The target was a response regulatory domain-containing protein from the Microgenomates group.

Target sequence: MKSILLVEDDLDIQTIYSQKLELEGYKVLLASDAHQGLSILKSDHQDLILLDIMLPGKINGFEFLEYIKKDEKLKNIPIIVLTNLDTEKESALRLGARDYLIKANTNLNEIVAKVKKYI

Starting nanobody, numbered sequentially along the chain: QVQLQESGGGLVQPGGSLRLSCTASESIDNFFFMGWYRQISGKERELVARISSLGLYRDYSDSVKGRFTITRDNTKNTVYLQMNSLKRGDTAVYYCNASRIRNKKLDDIWGQGTQVTVSS

In silico complex, binder last:
Amino acid sequence: MKSILLVEDDLDIQTIYSQKLELEGYKVLLASDAHQGLSILKSDHQDLILLDIMLPGKINGFEFLEYIKKDEKLKNIPIIVLTNLDTEKESALRLGARDYLIKANTNLNEIVAKVKKYI
Amino acid sequence: QVQLQESGGGLVQPGGSLRLSCTASESIDNFFFMGWYRQISGKERELVARISSLGLYRDYSDSVKGRFTITRDNTKNTVYLQMNSLKRGDTAVYYCNASRIRNKKLDDIWGQGTQVTVSS
């Protein structure tokens, strides 16, 4: 069973995305900020990360992305950015994100299709 | 609020060099981009260079690639723009910019600007 880390601070969005991905046969771990996401990655293997870069707390979502791509154990985990910030697609891709999806423009089946593309 | 102070502007001959500095009034660790924009007289402000939090991503306009280098020193709360091989077309007011997410919104902070004049 492939495991997905969803980094998303909105609890309703966490529920909607995790329920859909679990129906598709994935295990989903939830983080509400970058610190929780990094903590999970230290203790548990993840096959893919879904990341909203608009995160609360001290570690911003771009810093989270840079942290993962700098870490030799974690850098190969595919990261799909899934966010409503629509101005930074090229920046995220250059930092090593595999894809960049705008939540408002992306239905649940499209999210699943993108996940299947990378794992 | 965070204030950005530019320095290092001035008058230089074509082919010369300048180094701009931008120092923030508080820690810059959580600004996901810091950088430089310029406003050439009569034109809109345009990106020159920007650098990510950890420095792994640097973005340059095509007109300055290979001539300008952006660096960031988080311990000094400062971003630098090394400008080499300056051309008359580089004459502009250069503005420091810092971007972060606060309260789920983009928070852009701008300096007051420093004049760079390239003239023989």

The structures and outcomes described here all came from computation, and no affinity was measured.

## Design 1: position 54

Mutating leucine 54 to threonine in the binder's CDR2 weakened predicted binding. Leu54 had rested against the target's Glu66 and hydrogen-bonded to it through its backbone. With the polar, β-branched threonine, the nanobody could not be placed reliably, so the cause remained uncertain. The starting sequence stayed the parent.

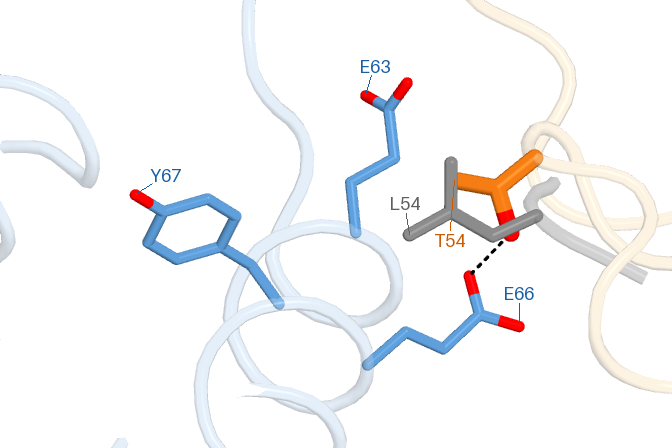
Leucine 54 to threonine near target Glu63, Glu66 and Tyr67, with the old side chain gray, the new one orange and target residues blue. Here and below, any dashes link polar atoms that lie close in one sampled model; the text follows the consensus of the predictions, so the two can differ.

## Design 2: positions 32 and 104

Phenylalanine 32 to asparagine in CDR1, together with lysine 104 to histidine in CDR3, was predicted to be harmful. The binder's Phe32 had lain against target Phe62, and its Lys104 had formed a salt bridge with target Asp9. No dependable pose emerged, and giving up either the aromatic ring or the full positive charge could have been responsible.

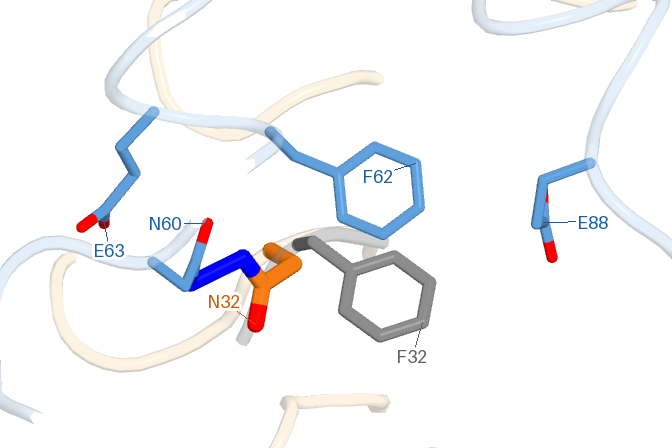
Phenylalanine 32 to asparagine beside target Asn60, Phe62, Glu63 and Glu88.

## Design 3: position 101

With isoleucine 101 mutated to arginine in CDR3, predicted binding was far stronger. Isoleucine had only contacted the target's Met54. Arginine kept that contact and added one with target Pro56, a hydrogen bond to the Met54 backbone and a salt bridge with Asp9. Its long stem and charged tip apparently suited a patch where nonpolar and acidic residues met.

The pose also shifted. Binder Phe32 gained contacts with target Met54 and Asn60, while Phe33 left target Ser91. In CDR2, Ser52 and Ser53 lost their hydrogen bonds to target Glu66 and now bonded to Glu63. This design became the parent.

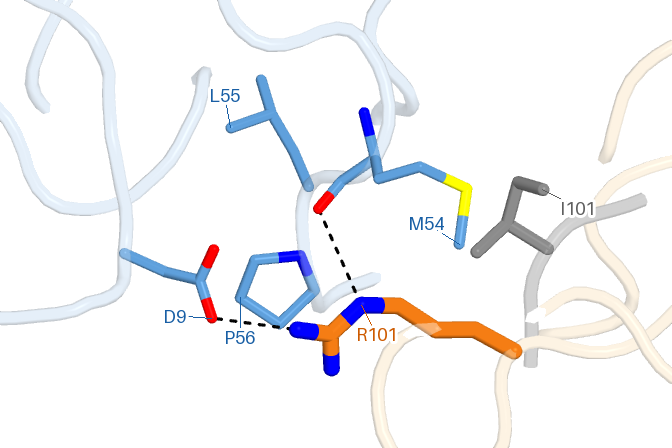
Isoleucine 101 to arginine among target Asp9, Met54, Leu55 and Pro56.

## Design 4: positions 33 and 101

Predicted binding fell when phenylalanine 33 to tyrosine in CDR1 was combined with arginine 101 to asparagine. Tyr33 stayed against the target's Phe62 and added a hydrogen bond to Glu88. The short, neutral Asn101, however, retained only target Met54, without the Asp9 salt bridge, backbone hydrogen bond or Pro56 contact. Those losses plausibly outweighed the gain, although binder Lys104 and Tyr57 also changed contacts.

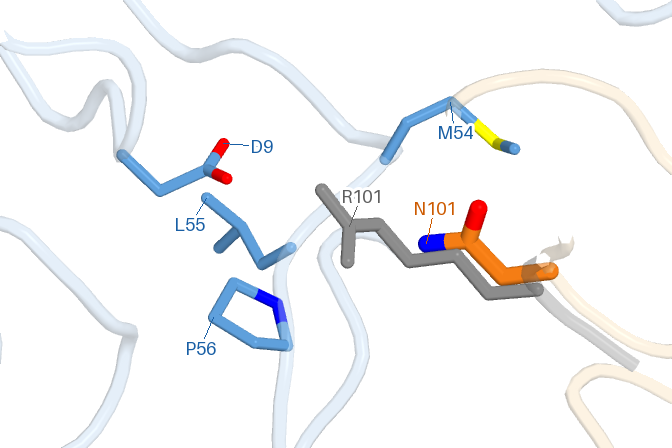
Arginine 101 to asparagine near target Asp9, Met54, Leu55 and Pro56.

## Design 5: position 57

Tyrosine 57 to alanine, in CDR2, gave weaker predicted binding. The ring had covered Phe62 and Leu95 on the target's helices, whereas alanine touched Phe62 and Glu63 but no longer Leu95. Binder Arg101 also lost its backbone hydrogen bond and its contact with target Pro56, suggesting that the ring helped seat the whole nanobody.

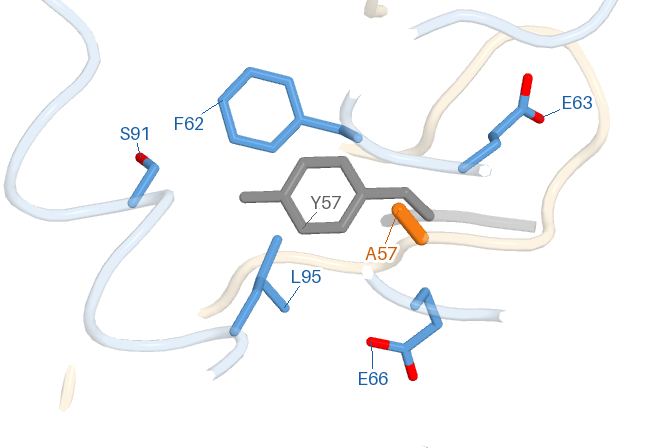
Tyrosine 57 to alanine facing target Phe62, Glu63, Glu66, Ser91 and Leu95.

## Design 6: positions 50 and 57

Two CDR2 mutations, arginine 50 to lysine and tyrosine 57 to isoleucine, were together predicted to be very harmful. Arg50 had made a salt bridge with target Glu88 and a hydrogen bond to Ser91. Lysine kept the charge and isoleucine offered a nonpolar surface, yet the modelled pose was unreliable. Shape may have mattered at either position.

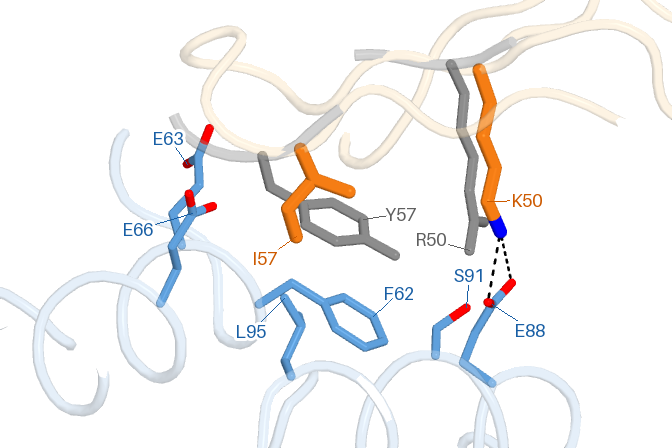
Arginine 50 to lysine and tyrosine 57 to isoleucine near target Phe62, Glu88, Ser91 and Leu95.

## Design 7: positions 33 and 59

Pairing phenylalanine 33 to tyrosine with aspartate 59 to asparagine in CDR2 made predicted binding much weaker. Tyr33 preserved the contact with target Phe62. Binder Asp59 had formed a salt bridge with target Arg94, but the neutral asparagine merely grazed Ser91. The missing charge pair was the likelier cause, though neither mutation was tested alone.

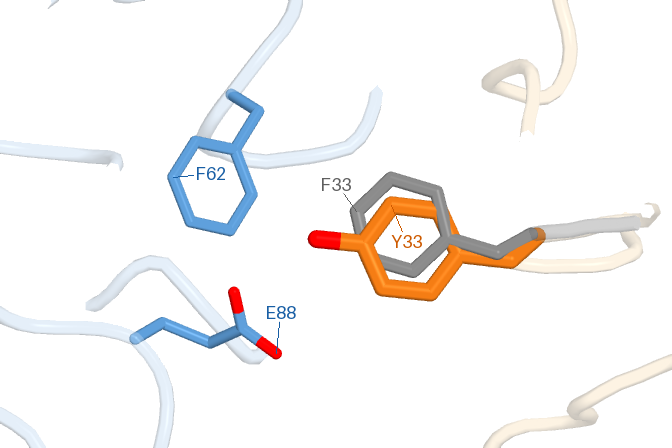
Phenylalanine 33 to tyrosine beside target Phe62 and Glu88.

## Design 8: position 52

Serine 52 to asparagine, in CDR2, sharply reduced predicted binding. The serine had sat against the target's Glu63 and hydrogen-bonded to it. Asparagine can also donate hydrogen bonds, but the model found no convincing placement for this design, perhaps because there was too little room for the larger side chain.

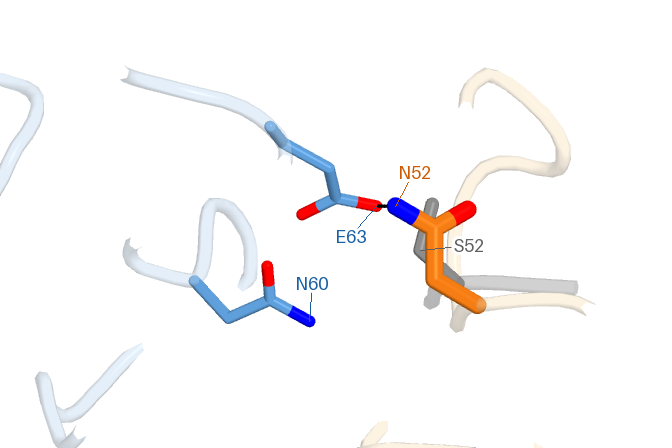
Serine 52 to asparagine near target Asn60 and Glu63.

## Design 9: positions 52 and 57

Predicted binding was far weaker with serine 52 to histidine and tyrosine 57 to phenylalanine, and the pose was uncertain. Phenylalanine retained the ring that had met target Phe62 and Leu95, while histidine put a ring where a small serine had met Glu63. Crowding at binder position 52 seemed plausible, but the lost tyrosine hydroxyl could not be excluded.

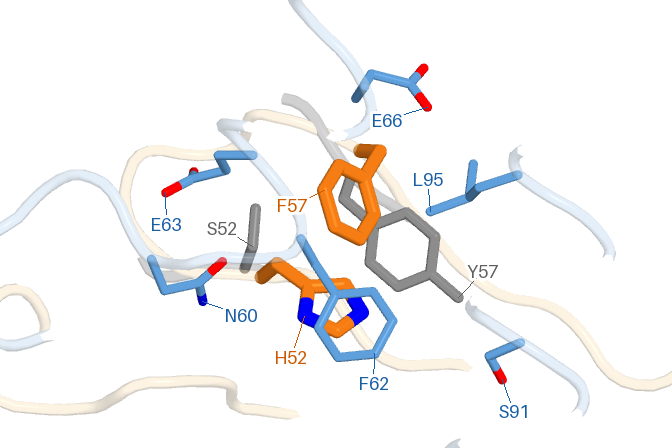
Serine 52 to histidine and tyrosine 57 to phenylalanine, laid onto the parent's pose near target Phe62, Glu63 and Leu95.

## Design 10: positions 53 and 55

Serine 53 to glutamine and glycine 55 to proline, both in CDR2, caused a large drop in predicted binding. Ser53 had hydrogen-bonded to the target's Lys58 backbone and Glu63, and Gly55 had bonded to Glu63 through its own backbone. Proline lacks an amide hydrogen and restricts a loop's shape, which could explain the lack of a settled pose, as could the longer glutamine.

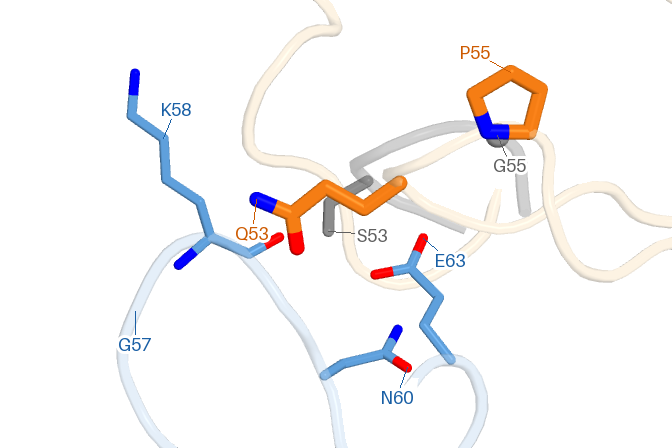
Serine 53 to glutamine and glycine 55 to proline near target Gly57, Lys58, Asn60 and Glu63.

## Design 11: position 52

The mutation of serine 52 to arginine was predicted to be strongly harmful. A positive charge might have complemented the serine's partner, target Glu63, but no trustworthy complex resulted. As with asparagine and histidine, the side chain was probably too large.

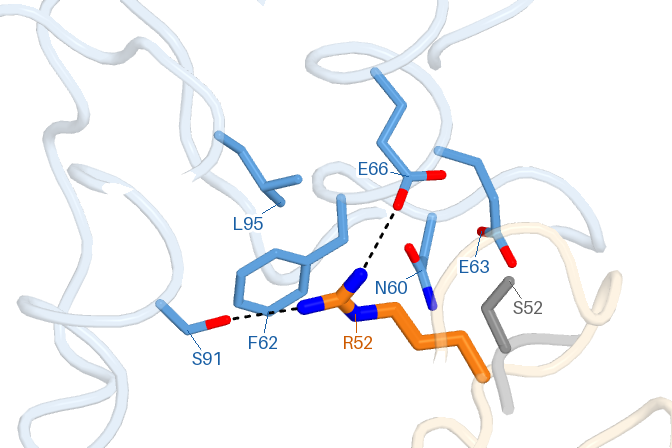
Serine 52 to arginine near target Asn60, Phe62, Glu63 and Glu66.

## Design 12: positions 30 and 105

Asparagine 30 to serine in CDR1 and lysine 105 to glutamine in CDR3 left predicted binding essentially unchanged. Asn30 had only skimmed target Gly57 and Lys58, and serine made no lasting contact. Gln105 brushed target Met54 just as lysine had. Both positions appeared peripheral, and the parent was retained.

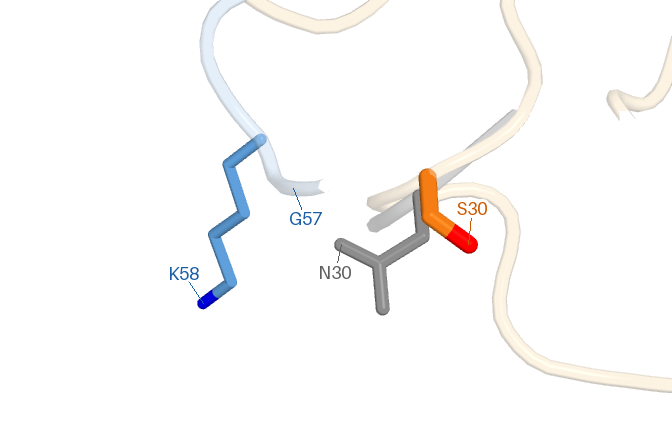
Asparagine 30 to serine near target Gly57 and Lys58.

## Design 13: position 50

Replacing arginine 50 with glutamine greatly weakened predicted binding and left the pose in doubt. Glutamine could not reproduce the salt bridge with target Glu88, and its shorter reach may also have cost the hydrogen bond to Ser91. This single mutation pointed to binder Arg50 as an anchor.

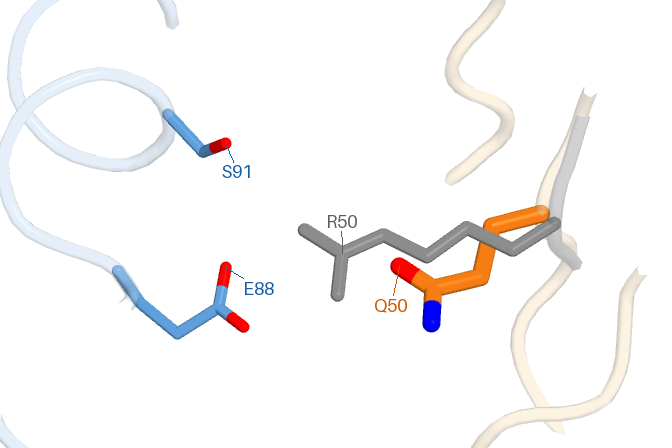
Arginine 50 to glutamine, laid onto the parent's pose beside target Glu88 and Ser91.

## Design 14: positions 57 and 101

Tyrosine 57 to histidine with arginine 101 to leucine was predicted to be harmful. His57 kept the contacts with target Phe62 and Leu95 and gained a hydrogen bond to Glu66. Leu101, like isoleucine and asparagine before it, touched only target Met54, again suggesting that arginine's reach and charge mattered. Binder Arg50 also lost its bond to target Ser91, and Leu106 its contact with target Met54.

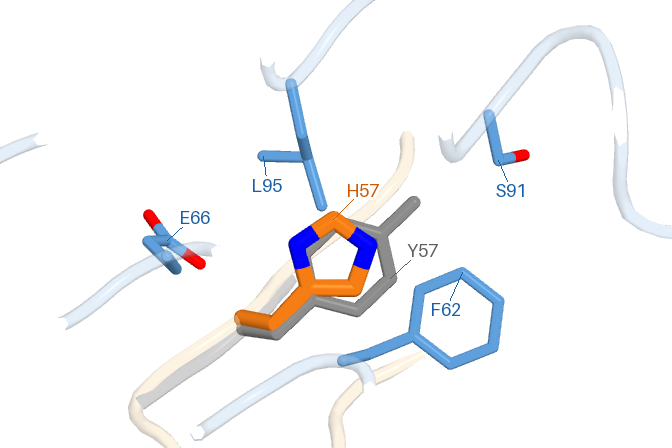
Tyrosine 57 to histidine among target Phe62, Glu66, Ser91 and Leu95.

## Design 15: positions 52 and 53

Serine 52 to alanine plus serine 53 to asparagine strengthened predicted binding. Ala52 still lay against the target's Glu63, and Asn53 kept the hydrogen bond to the Lys58 backbone. Both serine hydrogen bonds to Glu63 disappeared, so the contacts did not explain the gain. Small size at binder position 52 seemed to matter more than a hydroxyl. Both mutations passed into the new parent.

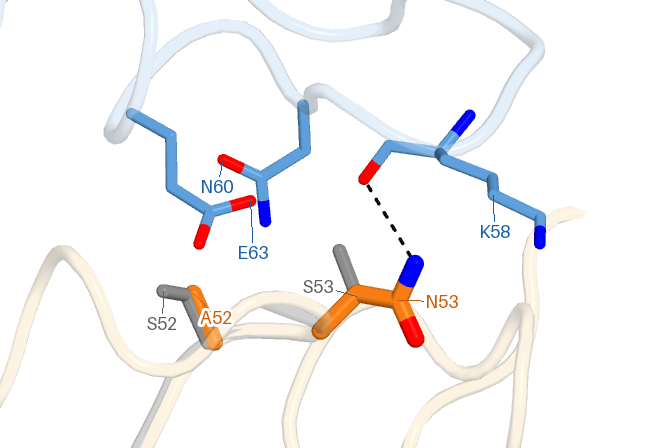
Serine 52 to alanine and serine 53 to asparagine near target Lys58, Asn60 and Glu63.

## Design 16: position 50

Arginine 50 to asparagine left predicted binding far weaker, with no credible pose. Short and uncharged, asparagine was presumably unable to take over the bonds to target Glu88 and Ser91, echoing the glutamine result.

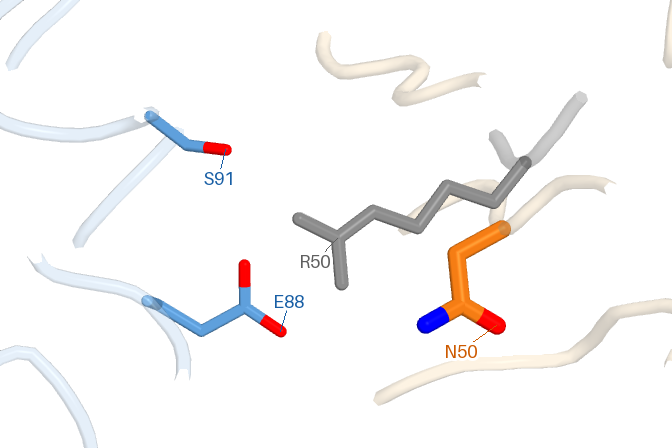
Arginine 50 to asparagine beside target Glu88 and Ser91.

## Design 17: positions 54 and 99

Leucine 54 to alanine, combined with serine 99 to lysine in CDR3, was predicted to be helpful. Ala54 gave up leucine's packing against target Glu63 but kept the backbone bond to it and the contacts with Lys58 and Ile59. It also gained a hydrogen bond between its own backbone and that of target Lys58. Binder Asn53 added a bond to the target's Gly57 backbone, and Tyr57 gained contacts with target Glu63 and Glu66.

The smaller side chain may have let CDR2 settle closer. Neither residue at position 99 made a stable target contact, but an indirect contribution remained possible. This design became the parent.

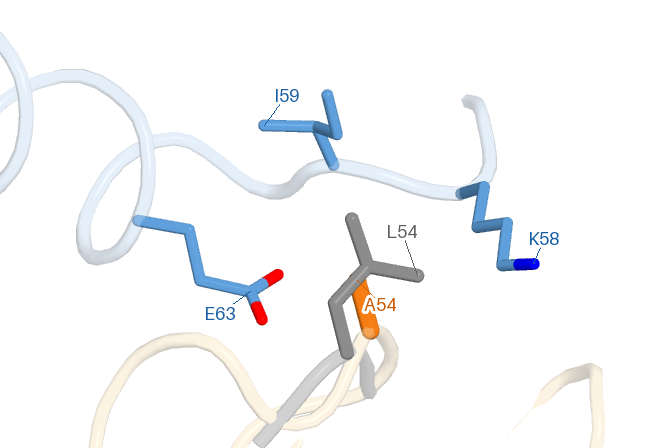
Leucine 54 to alanine beside target Lys58, Ile59 and Glu63.

## Design 18: positions 53 and 104

Predicted binding dropped steeply with asparagine 53 to aspartate and lysine 104 to phenylalanine. Asp53 traded hydrogen bonds to the target's Gly57 and Lys58 backbone for a salt bridge with Lys58. Binder Lys104, despite the like charge of nearby target Lys103, had bridged to Glu8, Asp9 and Asp52. Phenylalanine only lightly touched target Met54 and Asn84. Leaving the acidic cluster without its lysine was probably costly, though the two mutations were not separated.

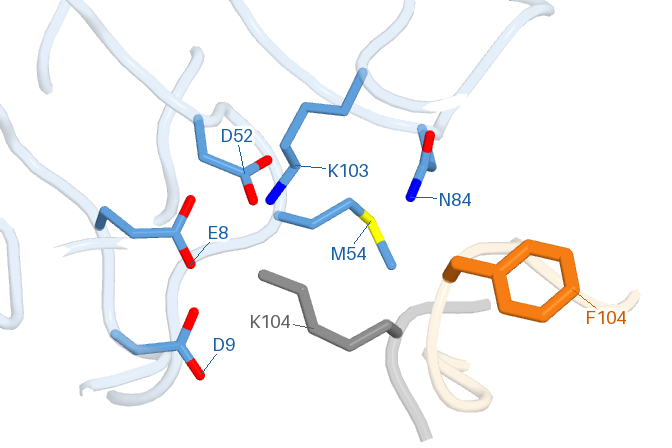
Lysine 104 to phenylalanine near target Glu8, Asp9, Asp52, Met54, Asn84 and Lys103.

## Design 19: position 54

Alanine 54 to tyrosine made predicted binding weaker. Tyrosine maintained the contacts with target Lys58, Ile59 and Glu63, but the hydrogen bond between the two backbones vanished. Binder Lys104 also exchanged target Asp9 and Asp52 for Asp10. The bulky ring may have held the loop away from the target.

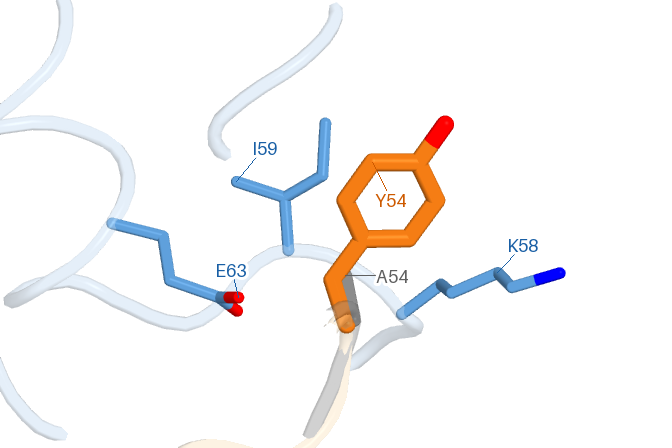
Alanine 54 to tyrosine beside target Lys58, Ile59 and Glu63.

## What the predictions favored

Design 17 was the best overall, with a confidently modelled interface and far stronger predicted binding than the starting nanobody. It carried Ala52, Asn53, Ala54, Lys99 and Arg101.

Final sequence: QVQLQESGGGLVQPGGSLRLSCTASESIDNFFFMGWYRQISGKERELVARIANAGLYRDYSDSVKGRFTITRDNTKNTVYLQMNSLKRGDTAVYYCNAKRRRNKKLDDIWGQGTQVTVSS

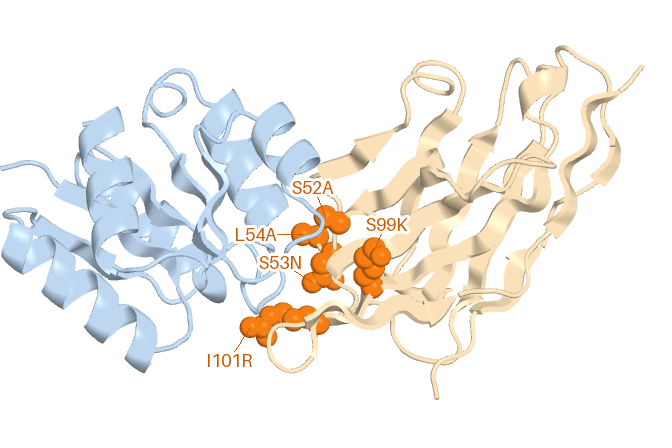
The final complex, with the target pale blue, the binder pale orange and side chains that differ from the start as orange spheres.

The predictions favored matched charges at several sites. Binder Arg101 spanned target Asp9 and the Met54 to Pro56 loop, and Lys104 met the target's acidic Glu8, Asp9 and Asp52. Binder Arg50 held target Glu88 and Ser91, while Asp59 paired with target Arg94. Between these sites, the binder's aromatic Phe32, Phe33 and Tyr57 gathered around target Phe62, with Tyr57 extending to Leu95.

In CDR2, the predictions favored small residues at 52 and 54, asparagine at 53 and glycine at 55, allowing close hydrogen bonding to the target's Gly57 and Lys58 backbone and to Glu63. The changes to avoid were bulk at binder positions 52 and 54, removal of the ring at 57, and loss of arginine at 50 or 101. On the less direct evidence of paired mutations, the predictions also disfavored proline at 55 and neutral residues at 59 or 104.